# Side-chain choices in a minibinder for an Mth938 domain-containing protein

The binder covers a surface made mostly of loops, with a few strand and helix residues, on an Mth938 domain-containing protein from Salmonidae. The patch mixes tryptophans and histidines with charged and small side chains. Facing it is an 88-residue minibinder, which presents mainly its first helix and first strand.

Target sequence: MSSPEIASLSWGHMKVKGCSSSYKDCKVWPGGSRAWDWRETGTDHHPGVQPADLEEVLQKGVSTLVIGRGMSEALQVPSSTVDFVRQRGVELIVLQTEKAITEYNNLVGQGAKVGGIFHSTC

Starting binder sequence: QSLLERAEEIAHEEMLGIAMELLEEGGYLDYHIYEEKNYFEVEFDFVSKNGNHLKLKFKLKKSEFTDEKFKEILEKAKKEYEIWKALQ

Here is the predicted structure of the unmutated complex.
Amino acid sequence: MSSPEIASLSWGHMKVKGCSSSYKDCKVWPGGSRAWDWRETGTDHHPGVQPADLEEVLQKGVSTLVIGRGMSEALQVPSSTVDFVRQRGVELIVLQTEKAITEYNNLVGQGAKVGGIFHSTC
Amino acid sequence: QSLLERAEEIAHEEMLGIAMELLEEGGYLDYHIYEEKNYFEVEFDFVSKNGNHLKLKFKLKKSEFTDEKFKEILEKAKKEYEIWKALQ
Repeated sequence: MSSPEIASLSWGHMKVKGCSSSYKDCKVWPGGSRAWDWRETGTDHHPGVQPADLEEVLQKGVSTLVIGRGMSEALQVPSSTVDFVRQRGVELIVLQTEKAITEYNNLVGQGAKVGGIFHSTC
Repeated sequence: QSLLERAEEIAHEEMLGIAMELLEEGGYLDYHIYEEKNYFEVEFDFVSKNGNHLKLKFKLKKSEFTDEKFKEILEKAKKEYEIWKALQ
């Protein structure tokens, strides 16, 4: 299953290619996407992204995980979350969301098994 | 289109101006629309450049959902924001 390309991004709005839904916060993996609901894990901007936010994507067996931490980088990614991903042998890329999506789509175009989570507001 | 998707589109359209204003000033706006069994819970977090928060929460029954009713909630949030901003 191939990773879906992200078709568009603007503040507060994302589209995944081949998906009729739009998203504000989004999880993507090889073969799928869904809304990233912060209440499922209790995530907030600080201390930021938790390992629990990433487990669904990681279980798809991705080699690279991309985190878009917001258009103004308000969403933190604590070192414990970075360590959690890396100890599983997965490459982690954390960027401002426009840059994160550019890098994610580059990896999709290279045929990489890439997943991501993206925050399209702040 | 689901009601959640419609609500998210309306929120995007209605809140974009304030979001850009806050961003330009060094703050930010976030919001979340959570779908429950019988209602939506709508949360706002307006953050000033100084790190001060205005947090708001609203509920709207799914049976009462219309574009107009949801926009009324957004207008309440915008009014609270303007009051809070003026007091900063």

All structures and changes in binding described here are computational predictions, not experimental observations. Each mutant is made from the running best and compared with it, beginning with the starting binder.

## Tyrosines of the first strand

What happens with Y to T at position 34, where the binder's tyrosine lies against target D37 and R39?

Result: Predicted affinity is lower, and the tyrosine stays. Threonine touches R39 and hydrogen bonds to it but loses D37. Elsewhere, binder M15 gains contact with target W11, while binder K55 loses its salt bridge to target D44. The new hydrogen bond apparently does not make up for the broad ring.

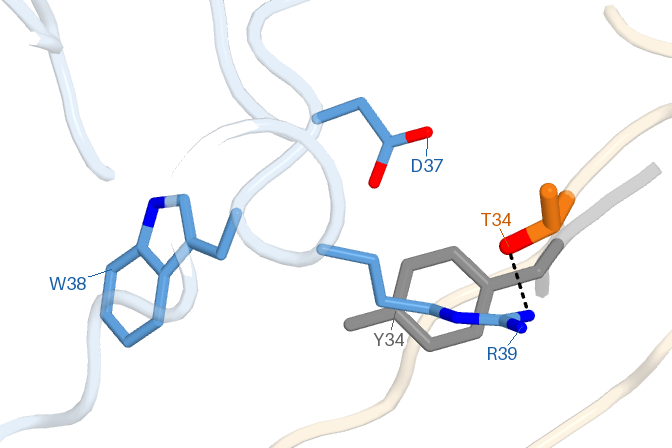
Y to T at position 34, with the old side chain in gray, the new one in orange and target D37, W38 and R39 in blue. These views use one predicted model apiece and draw its polar contacts as dashes; some don't hold up in repeat predictions, and the text doesn't count them.

Binder Y31 rests against target W11 and K24, and its backbone hydrogen bonds to K24. What does Y to V at position 31 do?

Result: Predicted binding is greatly reduced, and the mutation is dropped. The mutant cannot be placed reliably on the target, so its contacts are unknown. Valine suits a strand but is probably too short to cover the surface that tyrosine does.

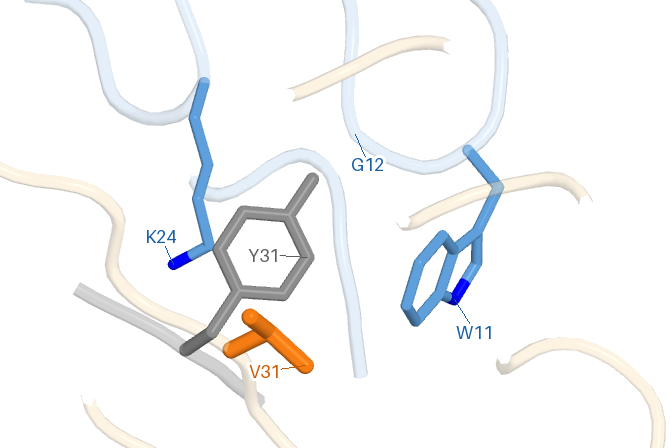
Y to V at position 31, beside target W11, G12 and K24.

How does Y to D at position 31 fare, putting an acid in place of that same ring against target W11 and K24?

Result: It is predicted to be very harmful, so Y31 remains. Again there is no dependable model of the complex. A small charged group is presumably a poor partner for tryptophan, even with a lysine nearby.

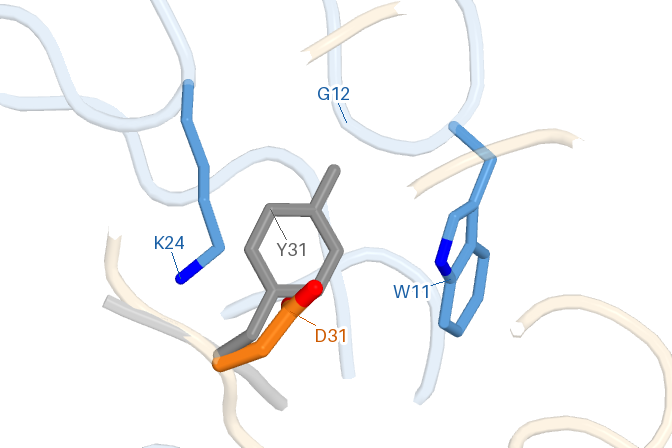
Y to D at position 31, shown with target W11, G12 and K24.

## Along the first helix

Binder L23 only grazes target S72. What follows from L to M at position 23?

Result: Predicted affinity is higher, and this mutant becomes the running best. Methionine makes equally faint contact with S72, so the contacts do not explain the gain.

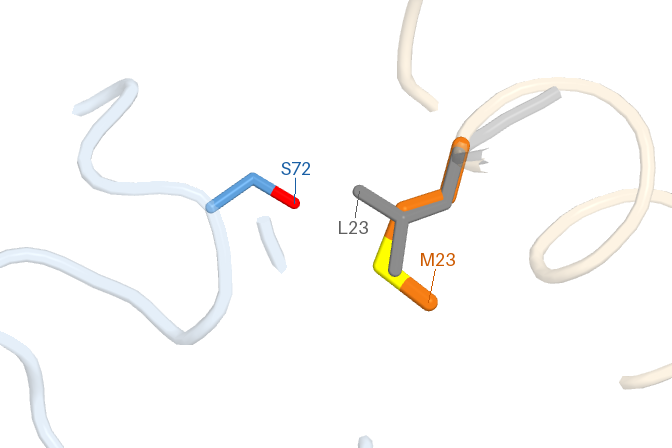
L to M at position 23, near target S72.

With the binder's methionine just brushing target S72, what is the effect of M to F at position 23?

Result: The mutation is predicted to destabilize the complex severely, and M23 is kept. Phenylalanine sits more fully against S72, and binder E5 gains contact with target S21, neither of which accounts for the loss. A rigid ring may be harder to accommodate here than leucine or methionine.

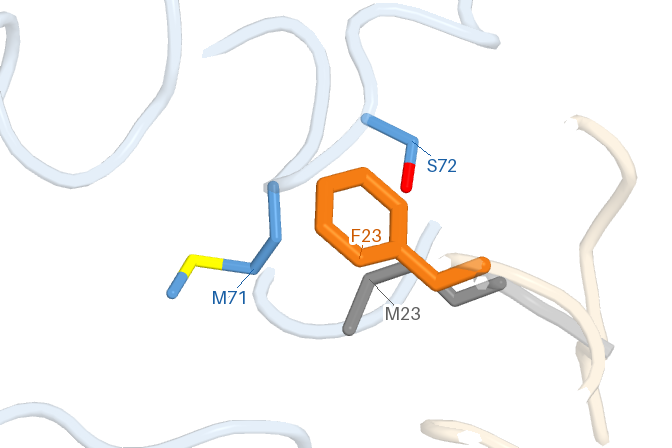
M to F at position 23, with target M71 and S72.

Binder A19 sets its methyl group against target W11. How does A to M at position 19 compare?

Result: Predicted affinity is much lower, so alanine is retained. No trustworthy bound arrangement emerges. The likely cause is crowding, since a helix close enough for alanine to touch W11 may leave little room for a longer side chain.

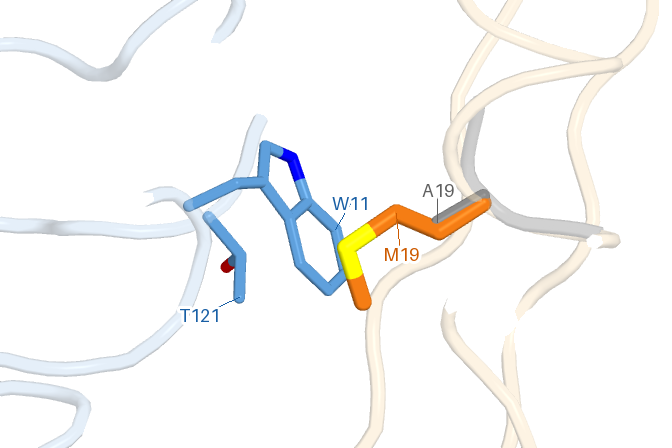
A to M at position 19, overlaid on the earlier design's pose with target W11 and T121.

## Polar contacts of the strands and helix

On the first strand, binder D30 forms a salt bridge with target K24, hydrogen bonds to target H45, H119 and T121, and nestles against H45 and C122. What comes of D to E at position 30?

Result: Predicted binding is sharply reduced, and aspartate stays. Glutamate keeps all those partners but also comes close to the negative charge of target D25. That repulsion, perhaps with strain from fitting an extra methylene, may explain why such a conservative mutation costs so much.

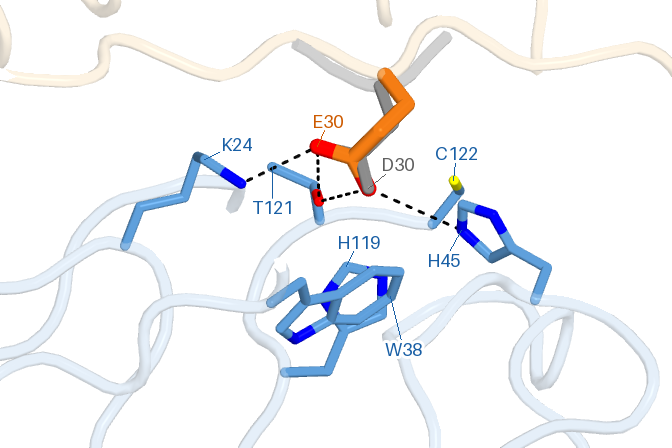
D to E at position 30, among target K24, W38, H45, H119, T121 and C122.

Binder D45, on the second strand, has no consistent target contact in the running best. What does reversing its charge with D to R at position 45 do?

Result: Predicted binding is essentially unchanged, and the mutation is not carried forward. Arginine does form a salt bridge with target D44. Such pairs often yield little when water competes for both charges, which may be the case here.

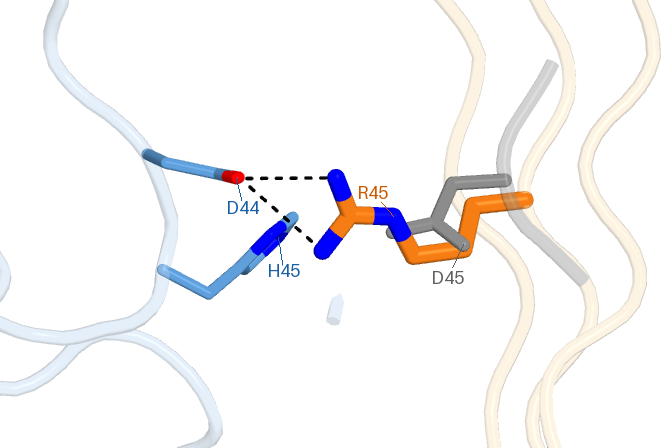
D to R at binder position 45, facing target D44 and H45.

What about H to E at position 32, where the binder's first-strand histidine leans on target W38?

Result: This is predicted to be highly harmful and is set aside. The mutant's placement is too uncertain to assign contacts. Losing the ring against W38 is a plausible cause, and the nearby target D25 could also repel an acid.

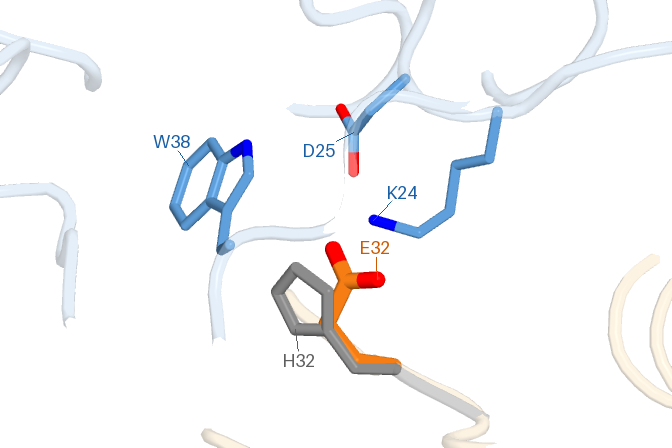
H to E at position 32, superimposed on the earlier design's pose with target K24, D25 and W38.

In the first helix, binder H12 hydrogen bonds to the backbone of target W11. How does H to F at position 12 turn out?

Result: It is predicted to be harmless but no real help, so the running best keeps histidine. Phenylalanine gives up the hydrogen bond and lies against target G12 and H13. The added packing seems to roughly balance the lost polar contact.

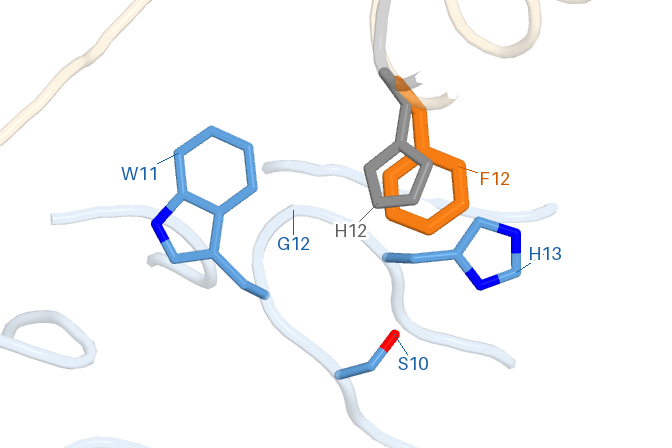
H to F at binder position 12, alongside target S10, W11, G12 and H13.

Binder D45 on the second strand still lacks a steady partner. What happens with D to E at position 45?

Result: The mutation is predicted to stabilize the complex and joins M23 in the running best. Glutamate hydrogen bonds to target H45, although it also approaches the like charge of target D44. Its extra reach probably allows a bond worth more than the repulsion costs.

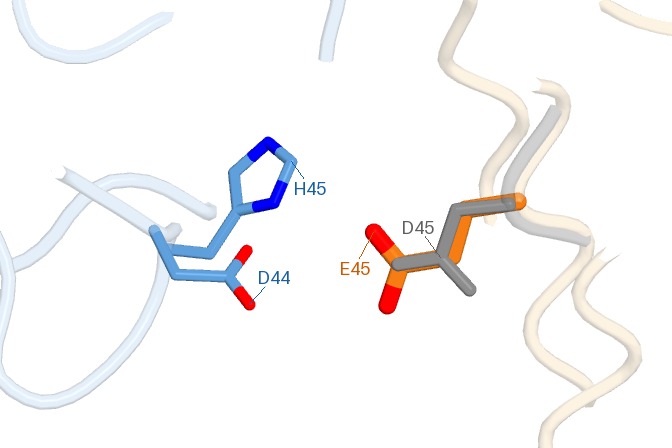
D to E at binder position 45, with target D44 and H45.

Binder D30 pairs its charge with target K24 amid contacts to target H45, H119, T121 and C122. What is the effect of the neutral amide in D to Q at position 30?

Result: Predicted affinity is far lower, and D30 is retained. No reliable binding geometry is available. Glutamine removes the charge and adds the same length as glutamate, and either change could upset this polar network.

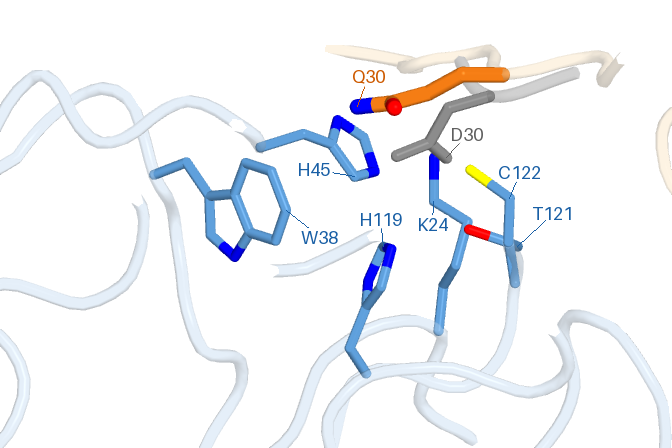
D to Q at position 30, surrounded by target K24, H45, H119, T121 and C122.

And D to L at position 30, which offers a branched hydrocarbon to the aspartate's salt-bridge and hydrogen-bond partners?

Result: Leucine is predicted to destabilize the complex greatly and is not kept. Its contacts cannot be modelled with confidence, but its side chain can form neither kind of bond. Taken together, the mutants at this position suggest a need for both negative charge and short reach.

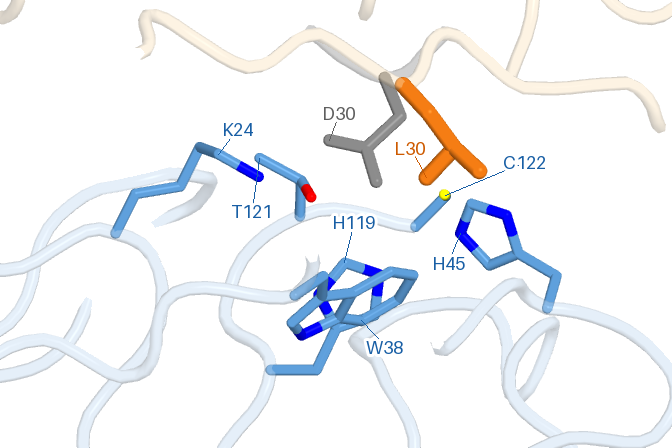
D to L at position 30, laid onto the earlier design's pose with target K24, H45, H119, T121 and C122.

## Around the target's tryptophans

Binder Y34 on the first strand spans target D37 and R39, the neighbors of W38. What does Y to L at position 34 bring?

Result: Predicted binding is reduced, leaving tyrosine in place. Leucine maintains contact with R39 but, like threonine, misses D37. This suggests that the ring's reach across both residues matters more than a hydrophobic side chain as such.

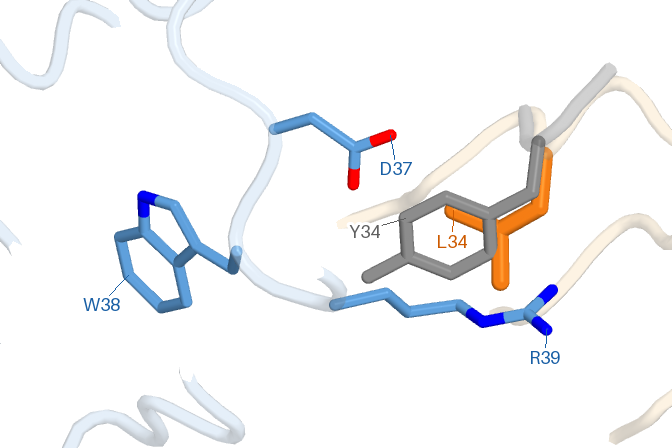
Y to L at position 34, next to target D37, W38 and R39.

In the running best, binder H12 in the helix touches target W11 and G12 and hydrogen bonds to the W11 backbone. How does H to M at position 12 fare?

Result: Predicted binding is greatly improved, and M12 is carried forward with M23 and E45. Methionine lies along target W11, G12 and H13. Its flexible chain may follow this stretch better than phenylalanine, which makes contact with only G12 and H13.

Other contacts shift too and may contribute. Binder E5 gains contact with target S21 and a hydrogen bond to the target S22 backbone, and binder M23 settles against target S72. Target D44 loses both its unfavorable closeness to binder E45 and its salt bridge with binder K55.

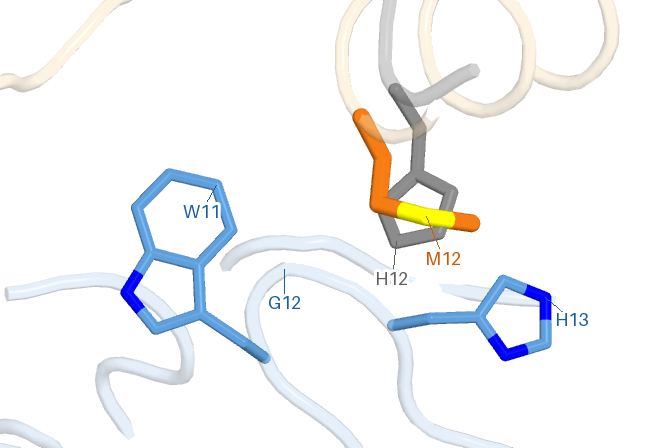
H to M at binder position 12, beside target W11, G12 and H13.

Binder Y31 now contacts target T121 as well as W11 and K24, and keeps its backbone hydrogen bond to K24. What does Y to D at position 31 do in this setting?

Result: Predicted affinity is again much lower, and tyrosine stays. Aspartate preserves the backbone bond but none of the packing. Binder E5 also loses its hydrogen bond to target S21, and binder M12 loses target G12 and H13. The ring therefore seems to help seat the helix as well as supply contacts of its own.

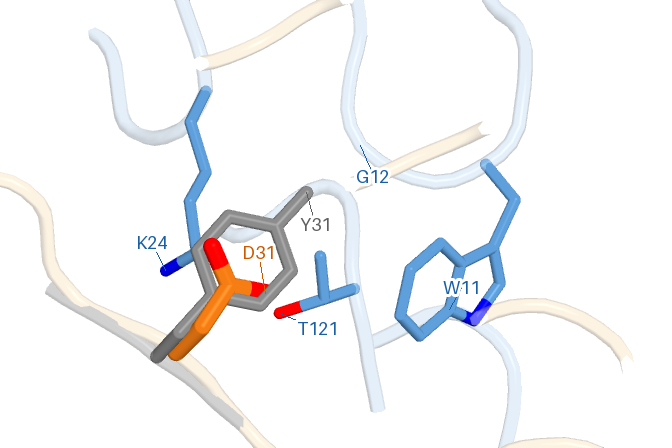
Y to D at position 31, with target W11, G12, K24 and T121.

## The first strand and its adjoining loop

Binder Y28 covers target H45, A74 and C122. What follows from Y to N at position 28?

Result: Predicted binding is about the same, and the running best stands. Asparagine retains only C122, and binder M23 loses its packing against target S72. These lost contacts apparently add little net benefit, so a side chain with several neighbors is not necessarily an anchor.

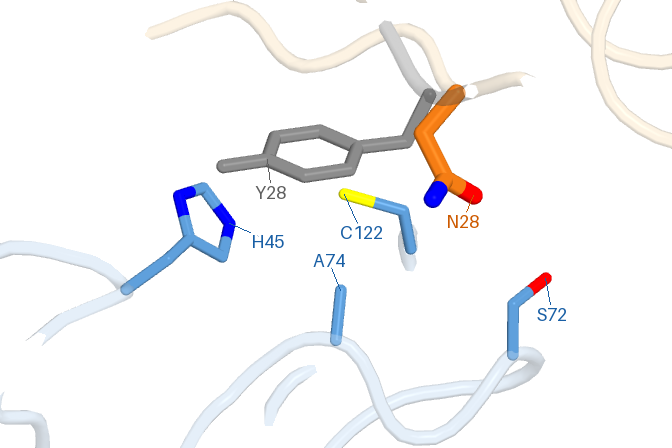
Y to N at position 28, near target H45, S72, A74 and C122.

Binder H32 holds its ring against target W38. How does the smaller, neutral side chain of H to N at position 32 compare?

Result: The mutation is predicted to be harmful and is left out. Asparagine loses W38 and only skims target K24 and D25. Since both a neutral and an acidic replacement fall short, contact between the rings is probably what histidine contributes.

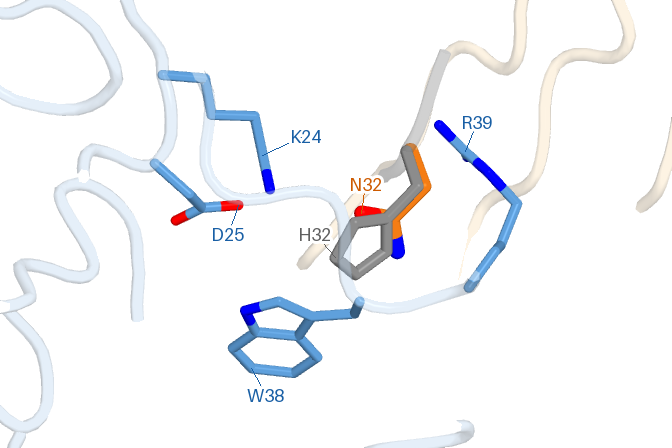
H to N at position 32, shown with target K24, D25, W38 and R39.

In the loop after the strand, binder E36 forms a salt bridge with target R39. What happens with E to G at position 36?

Result: Glycine is predicted to be harmless, with no clear gain, and is not adopted. It makes no lasting target contact. Binder E41 on the second strand also pairs with R39, which may make the loop's salt bridge dispensable.

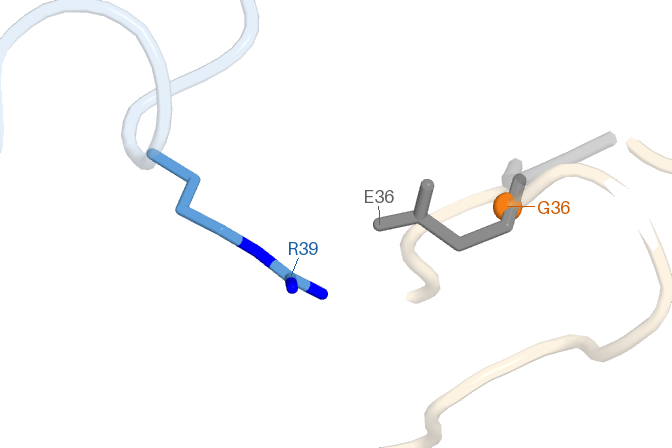
E to G at position 36, with target R39.

## The whole interface

The overall best design carries H to M at position 12, L to M at position 23 and D to E at position 45. Its predicted affinity is much higher than that of the starting binder, and its interface is modelled with confidence.

Final binder sequence: QSLLERAEEIAMEEMLGIAMELMEEGGYLDYHIYEEKNYFEVEFEFVSKNGNHLKLKFKLKKSEFTDEKFKEILEKAKKEYEIWKALQ

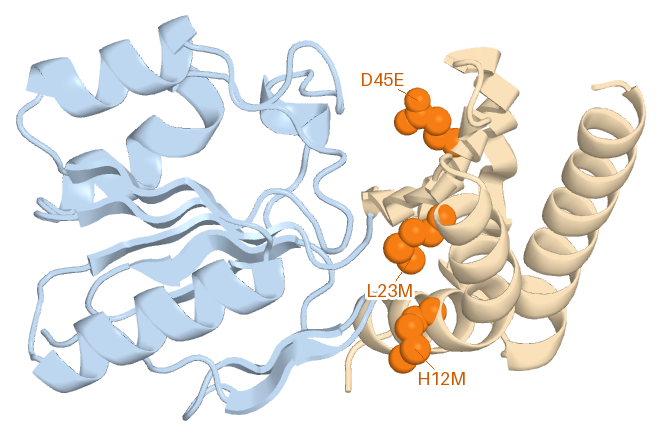
The final complex, with the target in pale blue, the binder in pale orange and side chains that differ from the start as orange spheres.

The predictions favor a binder anchored by its first strand. Position 30 calls for aspartate, a short acid that engages target K24, H45, H119 and T121. A longer acid, an amide and a hydrocarbon all greatly reduce predicted binding there. Rings are favored at binder Y31 against target W11 and K24, at binder H32 against target W38, and at binder Y34 across target D37 and R39. Every nonaromatic replacement tried at these positions lowers predicted affinity.

On the binder's helix, the predictions favor a small alanine at position 19 beside target W11, and flexible methionines at positions 12 and 23. They argue against a long side chain at 19 or phenylalanine at 23. On the second strand, they prefer a glutamate at position 45 that reaches target H45, while an arginine paired with target D44 brings no clear gain. Binder positions 28 and 36 appear more forgiving, as each accepts a smaller residue with little change in predicted binding.